Designing a minibinder against a Hungatella ERCC4 domain-containing protein

Target sequence: MVIIEDTKQKVGKHLYKNRQMKKLGVKVIRFKLPVGDYVLADSRIMELVDKGDKKVKANDLLPYITLSIDTKIGLNEINGDVTVQHERFRRELVKAKENGIRLIILCEGEPYVRTMEDVYFWENEHYNGSPYSTTGPKLYKSLCTIQEQYGAEFMFCSRKDTGRIIVELLGGEPVDGGGD

Starting binder: MEIPDIFYLMIREAIREAGGDRKERRRMMYEVGRELREYYRYYMENGLNSEEEREAFRLLVADALRRVFSRIDEEKGRKVAKVFERIYRKRLER

Predicted structure:
């Protein structure tokens, strides 16, 4: 099983989840992706990747991607996407939808948050009373609207499980990677 | 702002006045939310449409705050519930 990690991510952001996947026997390679952070590399995608990034653009992969996983660290990052980074995030949602790509937004490492209902009670440490500042209920409604309008799916996990969940979602066989 | 959202803000304010660090406030918010989840779901769908419903929900919120903080100590449970009642009066009663 080969998984592609997007090269646009900053150094260190994905190291721990990439190690989790490698412990499961998954090969992780880096290549630019048009949508999300992780995709399954089948033979069609690998033919393009093997040509190299000087000959192949990220959008050339679009016809062959059926599922992409976009990871977020906590609800603060997601809140930034739906507020400050709204236009950038919207363009990604639209790109996935227009190309028939299932997009899962996997939020990892938010304490106590494992379901959409848990988002409702999120205590935003930066809430300041401004109409532009987000409460748990506001974020919950925004995420529900995104799911309905764009078909993107929000999922939640602990940081220790992120790599395993990515492998399982992308259709990898479960392997005993030495976890508990 | 919807009525459930204003209760959320009042709960948050009460928890912050009770003290504690960021980690504790976050935990308390989630634990209070867990106690109230079915009531929040009901009122999200149906609204808080009468003074009677708002008063009933006020009592439920005060009790949830008391129970959750009483796990730390009984005085904290009483204090946070009293703080919430003061906040409620300031925001929703005249």
């Amino acid at each position: 099983m080969v998984i592609i990690e997007d090269t646009k991510q900053k150094v260190g952001k994905h190291l721990y989840k990439n190690r989790q996947m490698k412990k499961l026997g998954v090969k992780v390679i880096r290549f630019k992706l048009p949508v999300g952070d992780y995709v399954l590399a089948d033979s069609r995608i690998m033919e393009l990747v093997d040509k190299g990034d000087k000959k192949v653009k990220a959008n050339d992969l679009l016809p062959y991607i059926t599922l992409s996983i976009d990871t977020k660290i906590g609800l603060n990052e997601i809140n930034g996407d739906v507020t400050v980074q709204h236009e950038r995030f919207r363009r990604e949602l639209v790109k996935a939808k227009e190309n028939g790509i299932r997009l899962i937004i996997l939020c990892e490492g938010e304490p106590y948050v494992r379901t959409m209902e848990d988002v409702y009670f999120w205590e935003n440490e930066h809430y300041n009373g401004s109409p532009y500042s987000t409460t748990g209920p506001k974020l919950y409604k925004s995420l529900c609207t995104i799911q309905e309008q764009y078909g993107a799916e929000f999922m939640f996990c602990s940081r220790k499980d992120t790599g395993r969940i990515i492998v399982e979602l992308l259709g990898g066989e479960p392997v005993d990677g030495g976890g508990d | 702002m919807e009525i459930p959202d204003i209760f959320y803000l009042m709960i948050r304010e009460a928890i912050r006045e009770a003290g504690g660090d960021r980690k504790e406030r976050r935990r308390m918010m989630y634990e209070v939310g867990r106690e109230l989840r079915e009531y929040y779901r009901y009122y999200m769908e149906n609204g808080l449409n009468s003074e009677e419903e708002r008063e009933a929900f006020r009592l439920l919120v005060a009790d949830a705050l008391r129970r959750v903080f009483s796990r730390i100590d009984e005085e904290k449970g009483r204090k946070v519930a009293k703080v919430f009642e003061r906040i409620y009066r300031k925001r929703l009663e005249r």

All structures and binding effects described here are computed predictions, not measurements.

The first candidate is p.Arg12Glu in the binder's first helix, where arginine packs against the target's Glu123 and Tyr127 and forms a salt bridge with Glu123. In the model, the mutation seems to hurt binding. Glu12 puts a negative charge beside Glu123, which likely turns attraction into repulsion. The starting design remains the running best.

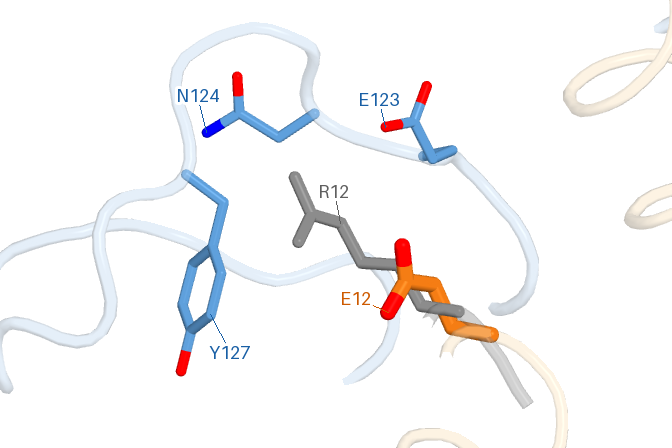
Position 12 with p.Arg12Glu, the old side chain in gray, the new one in orange and the target's Glu123, Asn124 and Tyr127 in blue. Each close-up shows one of several predicted models, with close polar atoms joined by dashes; only those that persist from model to model count as bonds in the text.

Next, p.Asp5Tyr replaces a first-helix aspartate that rests on the target's Pro137 and pairs with its Lys141. Introducing it sharply decreases predicted affinity, and it is dropped. Tyrosine still reaches Pro137 but cannot form the salt bridge. Its bulk may also disturb the binder's Tyr8, which loses touch with target residues Thr135 and Gly136.

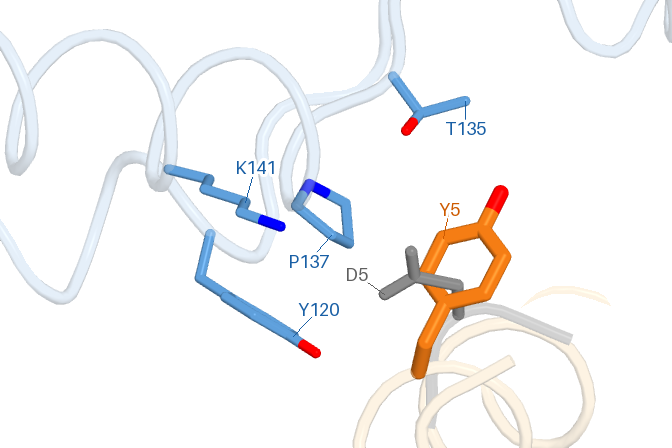
The mutation p.Asp5Tyr beside the target's Tyr120, Thr135, Pro137 and Lys141.

In the second helix, p.Met29Ile changes a methionine lying against the target's Phe121. This form is predicted to grip much less tightly and is set aside. Isoleucine only grazes the ring, probably because its short, branched side chain lacks methionine's reach.

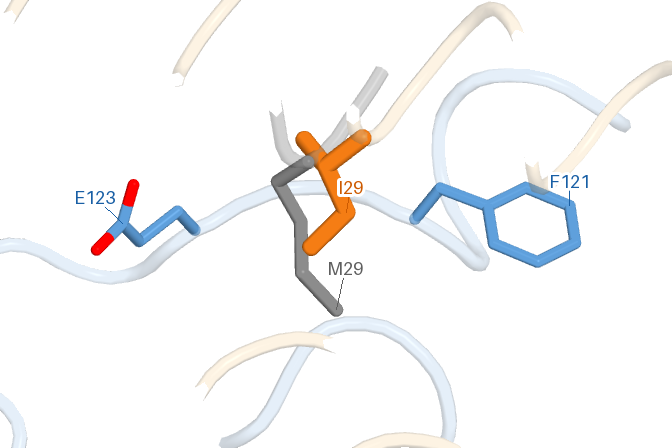
The mutation p.Met29Ile with the target's Phe121 and Glu123.

One turn earlier, p.Arg26Asn removes an arginine that leans on the target's Pro111. The mutation seems to help modelled binding greatly and gives a new running best. Asn26 merely brushes the target's Tyr112 and Glu123, and the binder's Glu2 loses its salt bridge to target Lys141, so the contacts do not explain the gain.

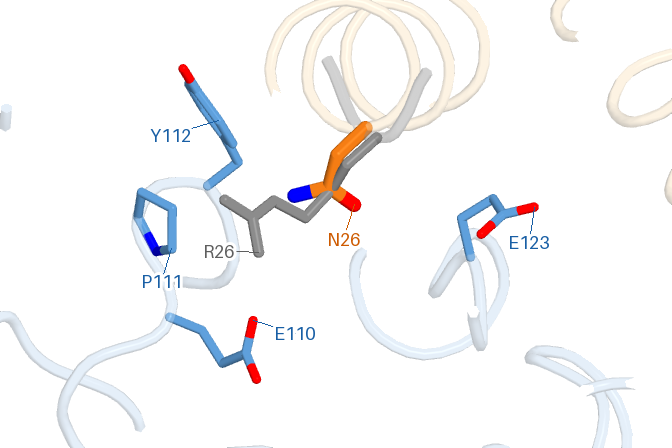
The mutation p.Arg26Asn among the target's Glu110, Pro111, Tyr112 and Glu123.

The candidate p.Arg34Lys + p.Tyr40Leu alters the second helix, where Arg34 hydrogen-bonds to the target's Tyr112 backbone and Tyr40 packs against its Tyr120 and Phe121. Introducing the pair lowers predicted affinity, so neither is kept. Leu40 meets the same rings, while Lys34 finds no lasting partner. The missing hydrogen bond or the lost aromatic surface could be responsible.

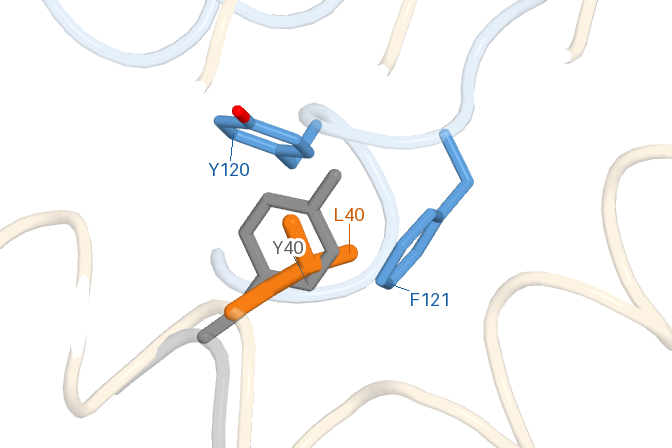
The mutation p.Tyr40Leu facing the target's Tyr120 and Phe121.

With p.Tyr8Met + p.Arg34Tyr, that same arginine changes alongside the first helix's Tyr8. This tyrosine nestles among the target's Tyr120, Phe121, Thr135, Gly136 and Pro137, hydrogen-bonding to the backbone at Trp122 and Gly136. The resulting binder is expected to hold far more weakly and is discarded. The model cannot place it reliably on the target. Losing so well-connected a tyrosine is a plausible cause, though both mutations could contribute.

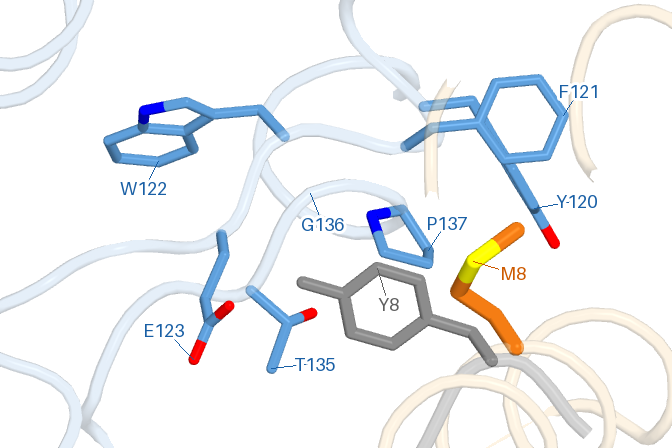
The mutation p.Tyr8Met with target residues Tyr120 to Glu123 and Thr135 to Pro137.

The candidate p.Arg12Ser + p.Tyr40Ala shortens a side chain on each helix, one contacting the target's Glu123 and Tyr127, the other its Tyr120 and Phe121. The pair seems to hurt predicted binding badly and goes no further. No convincing bound arrangement emerges, perhaps because a salt bridge and aromatic packing are removed together.

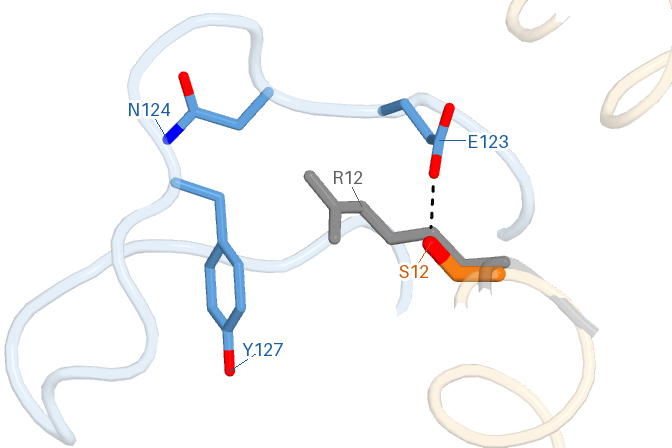
The mutation p.Arg12Ser near the target's Glu123, Asn124 and Tyr127.

Next comes p.Pro4Leu + p.Arg22Tyr. In the first helix, the backbone of Pro4 hydrogen-bonds to the target's Tyr120; in the second, Arg22 packs and forms a salt bridge with its Glu125. Introducing both increases computed affinity, and they join the running best. Leu4 keeps the backbone bond. Tyr22 lies against Glu123 and Glu125 and hydrogen-bonds to the Glu123 backbone, which the binder's Asn26 now does too. A closer fit to this target loop may outweigh the lost charge pair, although neither mutation is tested alone.

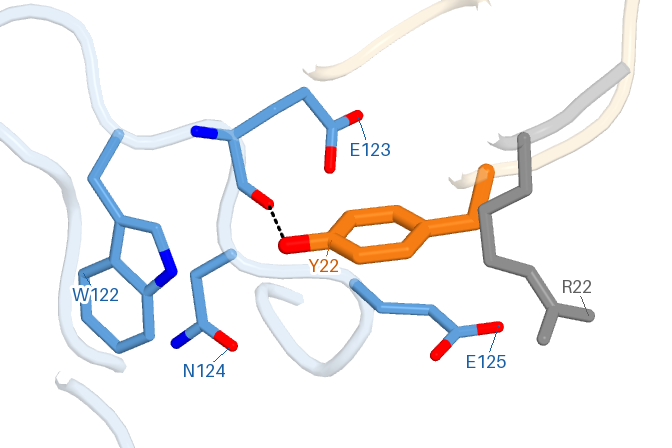
The mutation p.Arg22Tyr along the target's Trp122, Glu123, Asn124 and Glu125.

The mutation p.Tyr40Phe takes the hydroxyl off the second-helix ring that meets the target's Tyr120 and Phe121. This form is predicted to grip about as tightly, and the running best keeps tyrosine. Phenylalanine packs against the same partners, suggesting the hydroxyl is dispensable. The binder's Arg34 and Arg37 also lose their salt bridges to target Asp118, with no evident net cost.

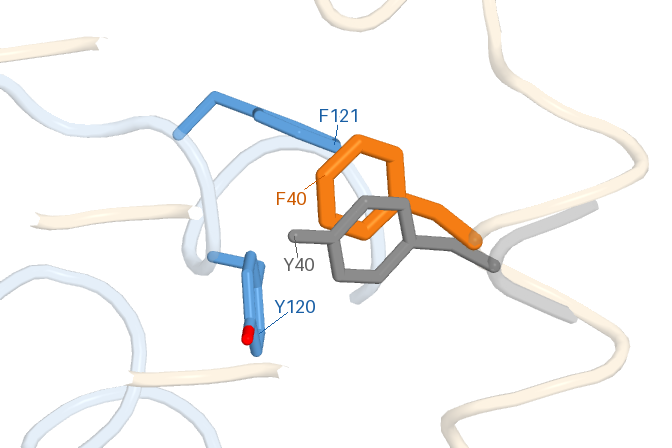
The mutation p.Tyr40Phe against the target's Tyr120 and Phe121.

With p.Met29Asn, attention returns to the second-helix methionine, now touching both Phe121 and Glu123 of the target. The mutation seems to damage modelled binding severely and is rejected. Asparagine hydrogen-bonds to the Phe121 backbone but gives up the packing. Like isoleucine, it is probably too short for a spot that suits a long, flexible, nonpolar chain.

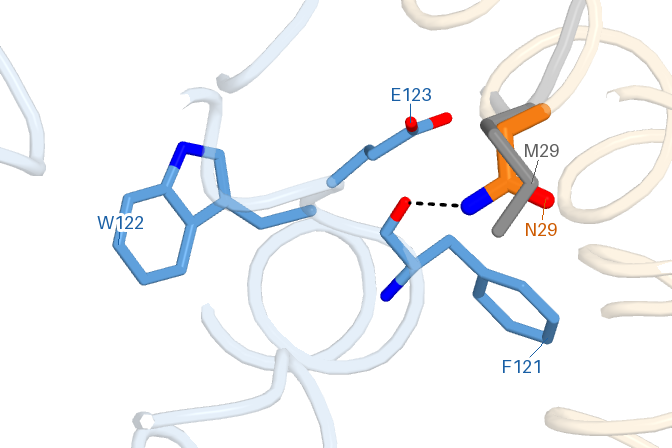
The mutation p.Met29Asn beside the target's Phe121, Trp122 and Glu123.

The candidate p.Tyr22Leu + p.Met44Ile changes opposite ends of the second helix: Tyr22 sits on the target's Glu123 and Glu125, and Met44 on its Tyr120 and Tyr140. Introducing them reduces predicted affinity, leaving the running best unchanged. Ile44 retains both partners, but Leu22 touches only Glu125, and neither it nor the binder's Asn26 bonds to the Glu123 backbone. That makes position 22 the likelier culprit, without proving it.

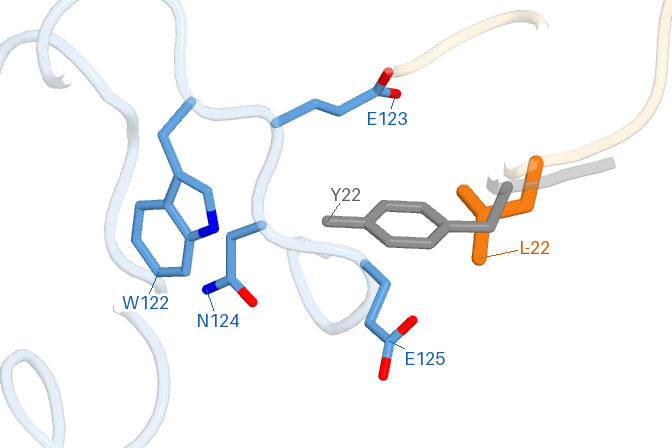
The mutation p.Tyr22Leu with the target's Trp122, Glu123, Asn124 and Glu125.

In p.Glu2Lys + p.Arg12His, the glutamate in the binder's opening loop is again paired with the target's Lys141, while Arg12 engages its Glu123, Tyr127 and Asn124 backbone. This form is expected to grip less tightly and is not carried forward. Lys2 makes no stable contact. His12 still packs on Glu123 and Tyr127 and hydrogen-bonds to Glu123, but is shorter than arginine and mostly uncharged. Losing either salt bridge could account for the decline.

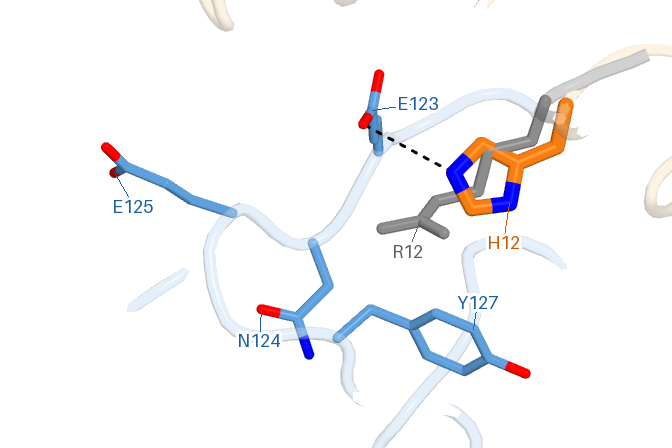
The mutation p.Arg12His among the target's Glu123, Asn124, Glu125 and Tyr127.

The mutation p.Tyr30His shrinks a second-helix ring that touches the target's Tyr112, Val113, Asp118, Phe121 and Trp122. It seems to help binding in the model and becomes part of the running best. Histidine keeps only Tyr112 and Phe121 as partners. A smaller ring may sit more comfortably here, but the contacts offer no clear explanation.

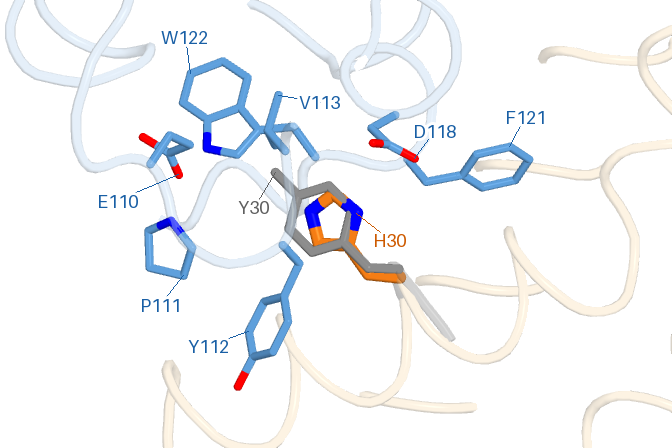
The mutation p.Tyr30His with target residues Glu110 to Val113, Asp118, Phe121 and Trp122.

Back in the first helix, p.Tyr8Ile replaces the tyrosine that now packs against the target's Tyr120, Phe121, Thr135 and Pro137 and bonds to its Trp122 backbone. Introducing it cuts predicted affinity steeply, so tyrosine stays. Isoleucine loses Thr135 and the hydrogen bond. Like methionine, it has neither ring nor hydroxyl, and this site appears to need one or both.

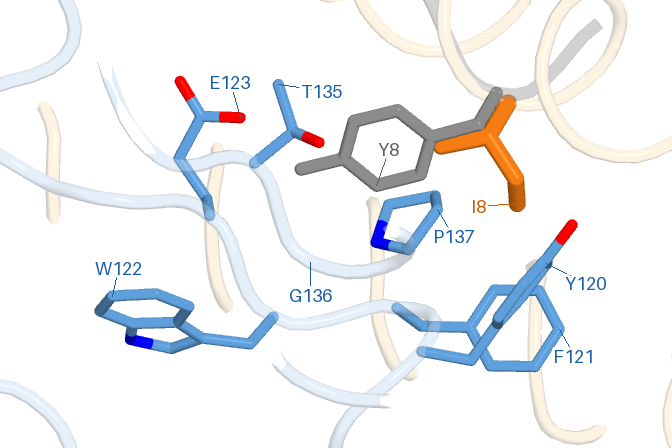
The mutation p.Tyr8Ile amid target residues Tyr120 to Glu123 and Thr135 to Pro137.

The candidate p.Glu2Asp + p.Arg27Glu changes the loop residue paired with the target's Lys141 and a second-helix arginine resting on its Tyr112. This form is predicted to grip about as well and does not displace the running best. Asp2 preserves the salt bridge, and Glu27 packs against Tyr112 and hydrogen-bonds to it. Both sites may be tolerant, unless the effects cancel.

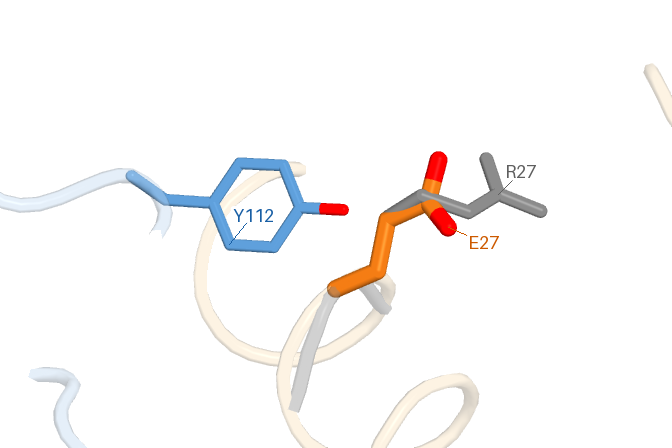
The mutation p.Arg27Glu next to the target's Tyr112.

The best design overall carries p.Pro4Leu + p.Arg22Tyr + p.Arg26Asn + p.Tyr30His. It has a confidently modelled interface and is predicted to bind far better than the start.

Final binder: MEILDIFYLMIREAIREAGGDYKERNRMMHEVGRELREYYRYYMENGLNSEEEREAFRLLVADALRRVFSRIDEEKGRKVAKVFERIYRKRLER

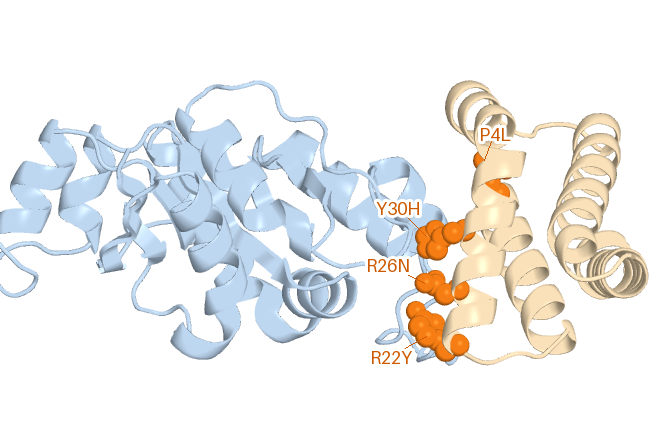
The final complex, with the target in pale blue, the binder in pale orange and side chains that differ from the start as orange spheres.

The predictions favor a binder that covers the target's Tyr120 and Phe121 with tyrosine at position 8, methionine at 29 and tyrosine or phenylalanine at 40. They also favor complementary charges: aspartate at 5, and less clearly an acid at 2, facing the target's Lys141, and arginine at 12 facing its Glu123. Along the second helix, they prefer the smaller asparagine at 26 and histidine at 30 and, on evidence from paired mutations, tyrosine at 22 to engage the target's Glu123 backbone.

The changes they disfavor most clearly are an aliphatic side chain at 8, a shorter one at 29, a bulky neutral one at 5 and a negative charge at 12.